The target is an N-acetyltransferase from Nocardioides, and the sequence used here may be a single domain of the protein. The binding site lies mostly across its β-strands, with a few helix and loop residues also taking part. All structures and binding effects described here are predicted by computation, not measured in a laboratory.

Target sequence: MSEQVDVELDEARQRFVVTVDGVRAGYAGYELDGAVATLAVTVVDPAFGGRGLATRLADAAFEHARTSGWSVVPACSFMAAHVDKHPELADLVAR

Starting design, an 87-residue minibinder: MSEELRKLLREFKEFWKDYKEAVDEFMEDTDDPDRSKRALRRILDKQSEMRSFLSTEEARKILAKAGMTAEQGYDYFMNIADDLDNQ

Modelled complex:
């Protein structure tokens, strides 16, 4: 039986939330200054590690940035590495 | 790792502990969105402090001997500190 992985945006807390079968498994936090989103932290609960959940958070964050007209500052190491691996995201990177 | 680089990492880890505390607070499941936002601002502030520490003339010289810029050193130390915390 496959796991149900969802990512939702919690604007009030400025974080993307990944859940696995409804259990909160990780977060990607951002600060928004106008249309510039600084992706400050990406964390996955170690109990859910090794399942690509941080990548799921990144995919959701960059998809949201594209649809919302944001530019992104990849301020945490995971997000910076993610952009390095995915050159198609370079046009979203601020500065 | 050279002895100089190891000493630099030890100093960096003192900043990193404060960063880790802010991350832990951000990870808490709380009903107060302002607490989550404050923890996030502390994370950004601590990241800026860690980058500034590694951008000092002394730190840059040590990192350059290891073949790293300040930014490369930041990424390297962040991964090592996280790995050591999870051992």
């Amino acid at each position: 039986m496959s796991e149900q992985v969802d990512v939702e945006l919690d604007e009030a807390r400025q974080r993307f939330v990944v859940t696995v079968d409804g259990v909160r498994a990780g977060y990607a936090g951002y600060e928004l200054d106008g249309a510039v989103a600084t992706l400050a932290v990406t964390v996955v609960d170690p109990a859910f590690g090794g399942r690509g959940l941080a990548t799921r958070l990144a995919d959701a964050a960059f998809e949201h940035a594209r649809t919302s007209g944001w530019s992104v500052v990849p301020a945490c190491s995971f997000m910076a590495a993610h952009v390095d691996k995915h050159p198609e995201l370079a046009d979203l990177v601020a500065r | 790792m050279s002895e100089e680089l190891r000493k630099l990492l030890r100093e960096f880890k003192e900043f990193w502990k404060d960063y880790k505390e802010a991350v832990d607070e951000f990870m808490e499941d709380t009903d107060d969105p302002d607490r989550s936002k404050r923890a996030l601002r502390r994370i950004l502030d601590k990241q800026s402090e860690m980058r500034s520490f590694l951008s000092t003339e002394e730190a840059r010289k040590i990192l350059a001997k290891a073949g790293m810029t300040a930014e490369q050193g930041y990424d390297y130390f962040m991964n090592i500190a996280d790995d050591l915390d999870n051992q």

The binder's first helix meets target Arg15, Tyr27, Val41 and Val43. The loop that follows lies beside target Arg13 and Arg24, and the second helix runs from target Ala12 past Gln14, Glu31 and Ala40 to Ala75. Every change is made in the binder, and each mutant is built on the best design so far and compared with it.

Problem: Would p.Phe26Leu, p.Glu28Asn and p.Lys37Gly together be a predicted gain or loss for binding?

Solution: A large predicted loss, so the starting design stays. In that design, binder Phe26 on the first helix rests against target Arg15, Tyr27, Gly29 and Val41, loop residue Glu28 grazes target Arg15, and Lys37 on the second helix leans on target Gln14. The mutant cannot be placed reliably on the target. Leucine offers less surface than phenylalanine and glycine tends to loosen helices, but the effects cannot be separated.

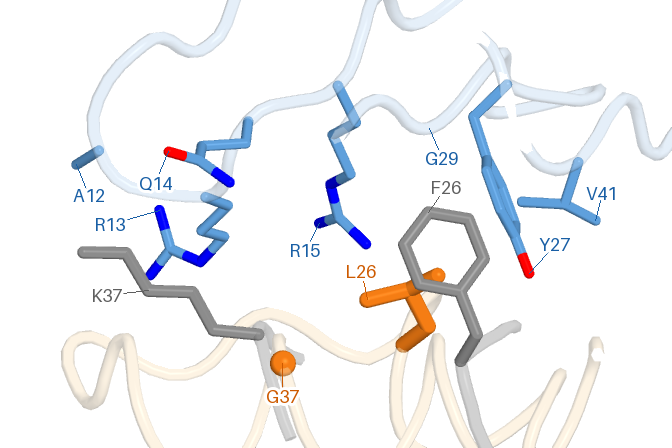
The binder changes p.Phe26Leu and p.Lys37Gly near target Gln14, Arg15, Tyr27 and Val41, with old side chains gray, new ones orange and target residues blue. Here and below, any dashes link polar atoms that lie close in one sampled model; the text goes by what most predictions agree on, which may be fewer bonds.

Problem: Should I prioritize p.Thr30Asp when choosing which binders to make?

Solution: Yes, predicted binding rises, and this mutant becomes the best design so far. Binder loop residue 30 keeps its backbone hydrogen bond to target Arg13. Elsewhere, binder Leu44 reaches target Thr38 and binder Asp75 gains a hydrogen bond to target Ser77, while binder Leu40 loses target Tyr30. A negative charge may suit this arginine-rich patch, although Asp30 forms no salt bridge itself.

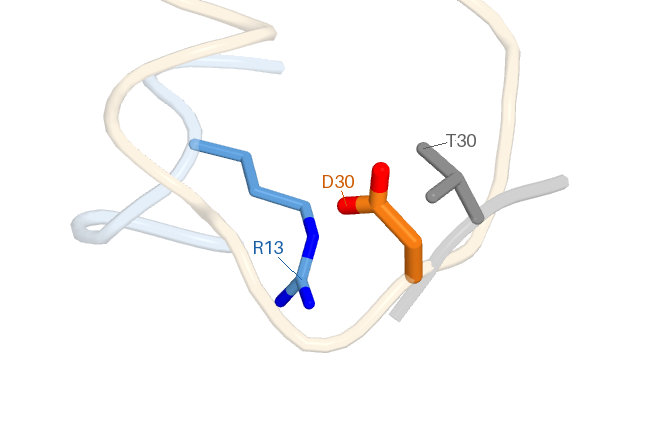
The binder change p.Thr30Asp beside target Arg13.

Problem: Is the binder predicted to be worse after p.Asp29Tyr, p.Lys37Gln and p.Arg51Glu than the best design so far?

Solution: Yes, it is predicted to bind far worse. Beforehand, binder Asp29 in the loop forms salt bridges with target Arg15 and Arg24, Lys37 touches target Gln14, and Arg51 on the second helix hydrogen-bonds to the backbone of target Ala75. Afterward, no dependable binding arrangement emerges. Losing the aspartate's charge is a plausible cause, though any of the changes could contribute.

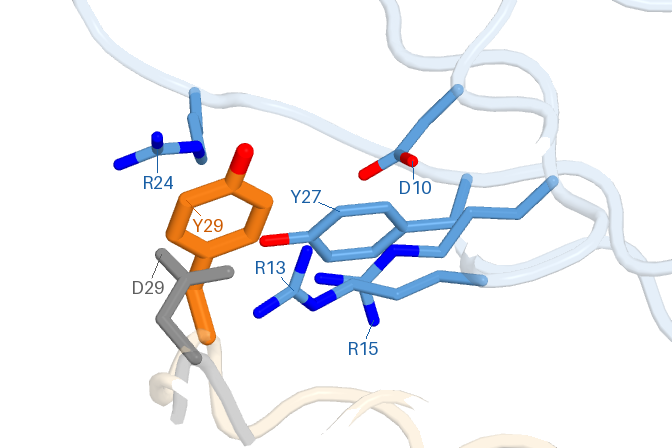
The binder change p.Asp29Tyr near target Arg13, Arg15 and Arg24.

Problem: Would p.Leu44Ala be a gain or a loss for modelled binding?

Solution: A loss. Binder Leu44, on the second helix, covers target Glu31, Thr38 and Ala40, whereas alanine only brushes Glu31. Binder Val23 picks up contact with target Val41, but the short methyl group probably leaves too much of the leucine's patch uncovered.

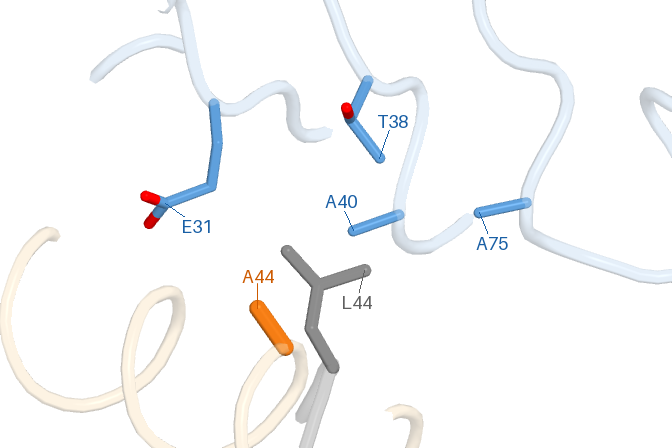
The binder change p.Leu44Ala among target Glu31, Thr38 and Ala40.

Problem: Does p.Arg41Ala deserve priority when choosing binders to make?

Solution: No, predicted binding falls. Binder Arg41, on the second helix, forms a salt bridge with target Glu31. Alanine is uncharged and hardly reaches that residue. With no other contacts changing, the lost charge pair is the likely explanation.

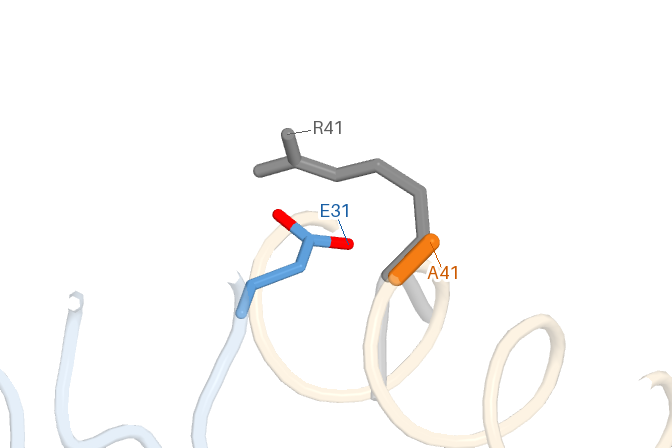
The binder change p.Arg41Ala opposite target Glu31.

Problem: Do p.Phe26Met, p.Glu28Asn and p.Ser36Asp make a worse predicted binder than the best design so far?

Solution: Yes, it is expected to bind worse. Binder Met26 retains target Arg15 and Tyr27 but gives up Gly29 and Val41, and binder Asn28 makes only glancing contact. On the second helix, binder Asp36 trades serine's hydrogen bond to the target Arg13 backbone for salt bridges with target Arg13 and Arg15. New charge pairs thus do not ensure a gain, though no single change can be blamed.

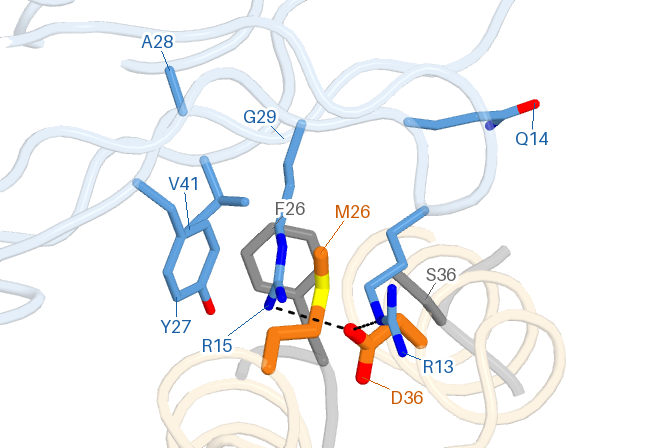
The binder changes p.Phe26Met and p.Ser36Asp near target Arg13, Arg15, Tyr27 and Val41.

Problem: Would p.Arg51His be a computed gain or loss for binding?

Solution: Neither one, and the change is not kept. Binder Arg51 hydrogen-bonds to the backbone of target Ala75, while the shorter histidine makes no lasting contact. That bond seems to contribute little, perhaps because water can take its place.

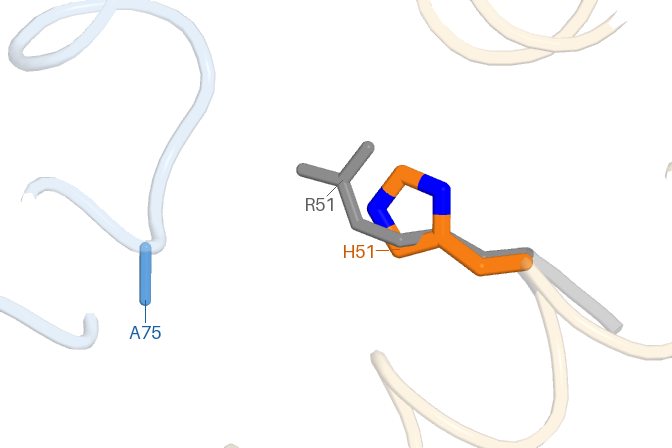
The binder change p.Arg51His near target Ala75.

Problem: Should I prioritize the mutant with p.Met27Trp, p.Asp30Gln and p.Asn86Val?

Solution: No, its predicted binding falls. Binder Met27, on the first helix, lies against target Tyr27 and Val43. Tryptophan keeps these, spreads over target Arg24, Ala25, Gly26 and Asp45, and adds backbone hydrogen bonds. However, binder Asp29 loses its salt bridge to target Arg24. Binder Gln30 keeps the backbone bond to target Arg13 but carries no charge, and binder Val86 loses a faint contact with target Pro46. The larger footprint may not repay the loop's weaker charge pairing.

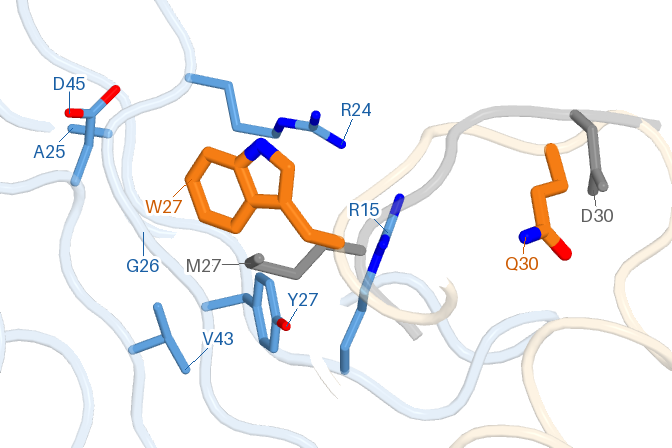
The binder changes p.Met27Trp and p.Asp30Gln near target Arg15, Arg24, Tyr27 and Val43.

Problem: Is the binder expected to be worse after p.Ser36Trp than the best design so far?

Solution: Yes, it is predicted to bind far worse. Binder Ser36 sits against target Arg13 and hydrogen-bonds to its backbone. Tryptophan touches target Arg13 and Arg15 but loses that bond, and nearby binder Pro33 loses target Ala12. The bulky ring probably disturbs a close fit that suits a small hydroxyl side chain.

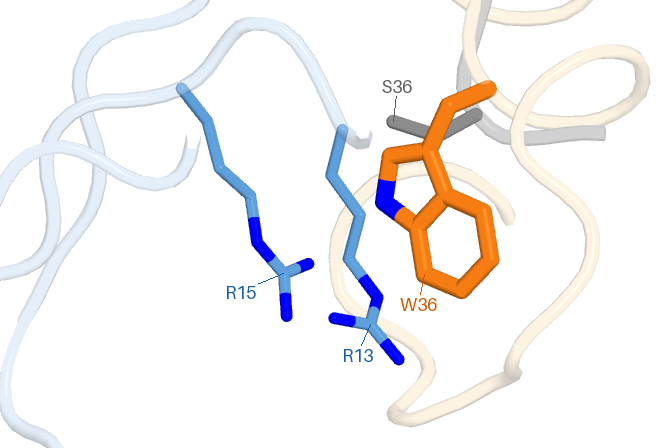
The binder change p.Ser36Trp beside target Arg13 and Arg15.

Problem: Would p.Met27Tyr be a gain or a loss for predicted binding?

Solution: A loss. Like methionine, the binder's new tyrosine contacts target Tyr27 and Val43, and it adds backbone hydrogen bonds with target Arg24 and Tyr27. Elsewhere, hydrogen bonds disappear between binder Ser36 and target Arg13, and between binder Asp75 and target Ser77. A rigid ring may shift the binder where flexible methionine adapts, which would also fit the tryptophan mutant.

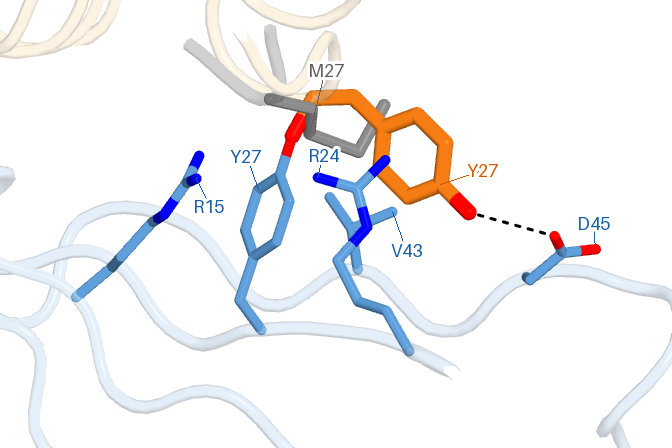
The binder change p.Met27Tyr near target Arg24, Tyr27 and Val43.

Problem: Should the mutant with p.Glu28Tyr, p.Arg51His and p.Asp75Glu be a priority to make?

Solution: No, predicted binding falls sharply. Binder Tyr28 and His51 have no stable target partners, and Glu75 on the fourth helix touches target Ser77 without aspartate's hydrogen bond. Binder Asp29 loses its salt bridges with target Arg15 and Arg24 to Asp30, and binder Phe26 loses target Tyr27. Since p.Arg51His is neutral alone, suspicion falls on the other changes or on the combination.

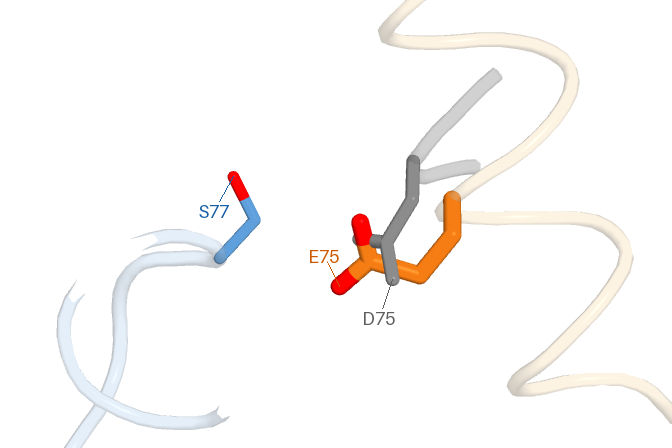
The binder change p.Asp75Glu beside target Ser77.

Problem: Is the binder worse in the prediction after p.Phe26Leu, p.Lys37Arg and p.Leu40Ile than the best design so far?

Solution: No, it is predicted to bind about the same, and the changes are not kept. Binder Leu26 retains only the backbone hydrogen bond to target Arg15, losing phenylalanine's side-chain contacts. Binder Arg37 still touches target Gln14 and adds a hydrogen bond to the target Ala12 backbone. On the second helix, binder Ile40 reaches target Gln14, Tyr30 and Glu31 as well as leucine's partner, Gly29. Gains and losses may cancel.

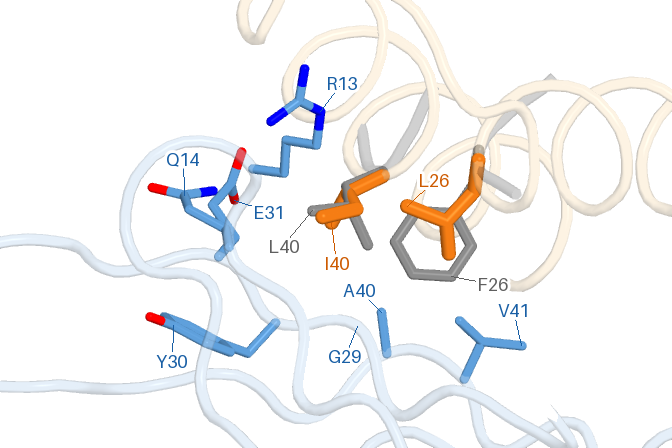
The binder changes p.Leu40Ile and p.Phe26Leu near target Gln14, Gly29, Tyr30, Glu31 and Val41.

Problem: Would p.Leu44Arg be an expected gain or loss for binding?

Solution: A loss. Binder Arg44 keeps leucine's contacts with target Glu31, Thr38 and Ala40 and adds a salt bridge to Glu31, while binder Asp75 loses its hydrogen bond to target Ser77. Partly burying a charge may cost more than the bridge returns. Together with the alanine mutant, this suggests the spot needs nonpolar bulk.

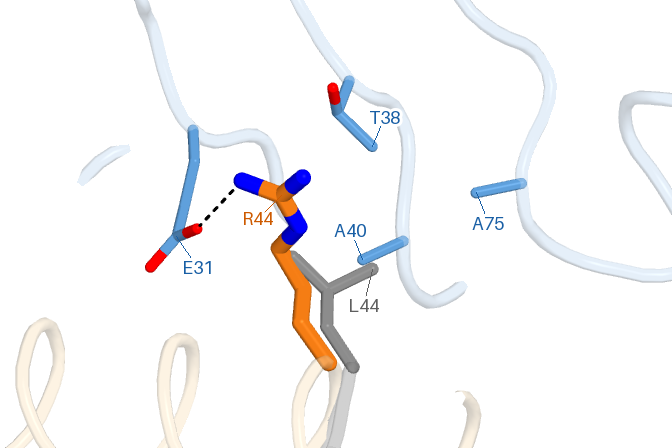
The binder change p.Leu44Arg among target Glu31, Thr38 and Ala40.

Problem: Should I prioritize p.Asp29Ile?

Solution: No, modelled binding falls. The salt bridges from binder Asp29 to target Arg15 and Arg24 give way to a backbone hydrogen bond with Arg15. Neighboring binder Asp30 pairs with target Arg24, apparently without making up the difference. This isolated change supports a need for negative charge at position 29, consistent with the earlier tyrosine mutant.

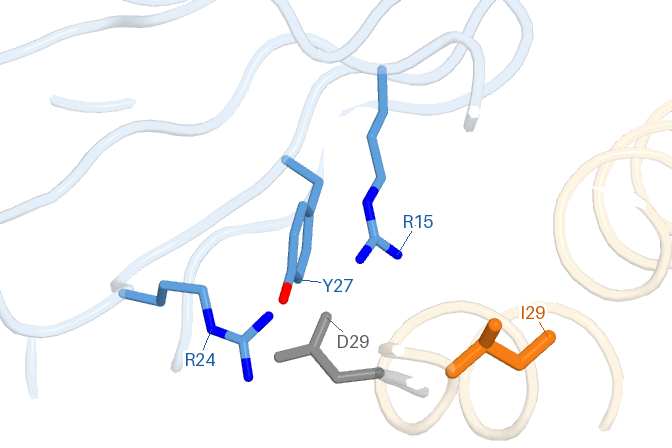
The binder change p.Asp29Ile near target Arg15, Arg24 and Tyr27.

Problem: Is the binder predicted to be worse after p.Leu40Ile alone than the best design so far?

Solution: No, it is predicted to bind better and becomes the best design so far, retaining p.Thr30Asp. Binder Leu40 contacts only target Gly29, whereas isoleucine also meets target Gln14, Tyr30 and Glu31. Branching closer to the backbone probably fits this strand surface more snugly. In the earlier combination, the other changes seem to have offset this benefit.

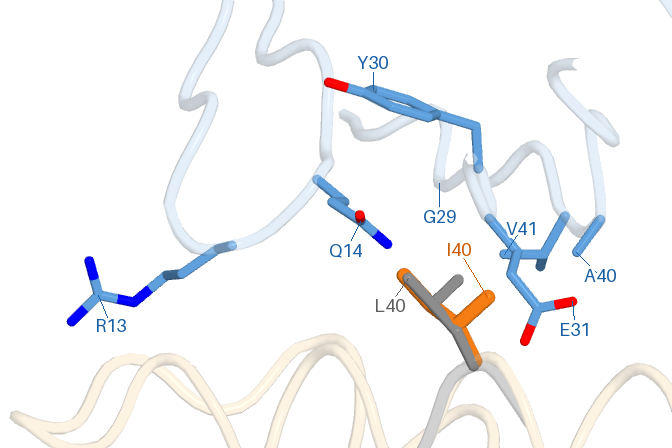
The binder change p.Leu40Ile among target Gln14, Gly29, Tyr30 and Glu31.

Problem: Would p.Arg6Gln, p.Phe26Met and p.Asp32Glu together be a gain or a loss for computed binding?

Solution: A gain, and all three are carried forward. Binder residue 6, on the first helix, stays off the interface, and loop residue 32 only skims target Arg13 in either form. Binder Met26 keeps the backbone hydrogen bond to target Arg15 and rests against target Arg15 and Tyr27, but loses Gly29 and Val41. The contacts do not explain the improvement, and no change can be credited alone.

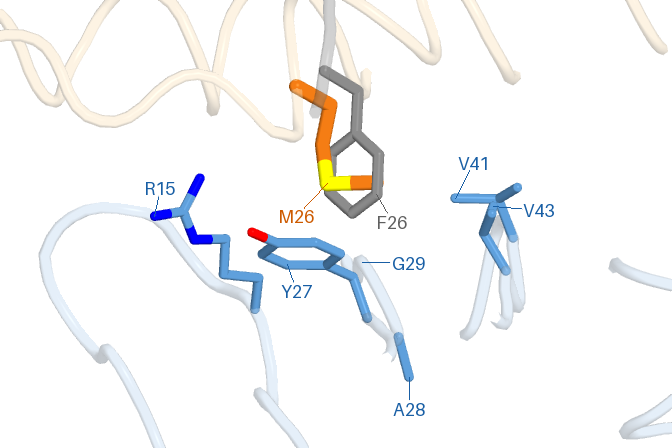
The binder change p.Phe26Met near target Arg15, Tyr27, Gly29 and Val41.

Problem: Should I prioritize p.Lys37Arg when choosing which binders to make?

Solution: There is no particular reason to, as predicted binding is about unchanged, and lysine stays. Either side chain at binder position 37 leans on target Gln14, and arginine's earlier hydrogen bond to target Ala12 does not recur. Both are long and positively charged, which probably makes them interchangeable here.

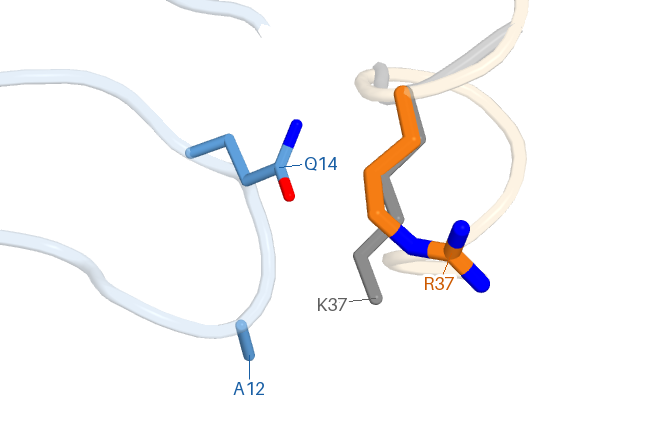
The binder change p.Lys37Arg near target Ala12 and Gln14.

The best design overall carries p.Arg6Gln, p.Phe26Met, p.Thr30Asp, p.Asp32Glu and p.Leu40Ile. It is predicted to bind far better than the starting design, with a confidently modelled interface.

Final design: MSEELQKLLREFKEFWKDYKEAVDEMMEDDDEPDRSKRAIRRILDKQSEMRSFLSTEEARKILAKAGMTAEQGYDYFMNIADDLDNQ

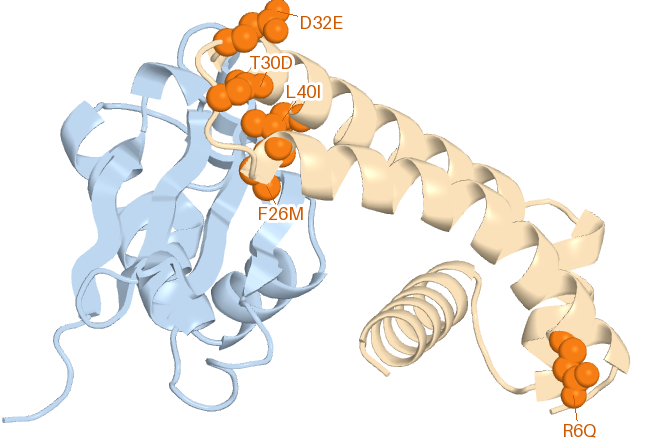
The whole final complex, with the target pale blue, the binder pale orange and side chains that differ from the start as orange spheres.

Against this target, the predictions favor an acidic binder loop facing the arginines: Asp29 pairs with target Arg15 and Arg24, and Asp30 lies beside target Arg13. On the binder's second helix they favor small, polar Ser36 against target Arg13, branched Ile40 over target Gly29 and its neighbors, positive Arg41 opposite target Glu31, and nonpolar Leu44 over target Thr38 and Ala40. On the first helix, flexible Met27 suits target Tyr27 and Val43, while position 26 accommodates phenylalanine or methionine against target Arg15 and Tyr27. Binder position 37 accepts lysine or arginine, and the hydrogen bond from position 51 appears dispensable.

The predictions argue against removing the charge at binder position 29 or 41, placing large rings at 27 or 36, and shrinking or charging position 44. Extra contacts or salt bridges are not enough on their own, especially when they come at the expense of existing ones.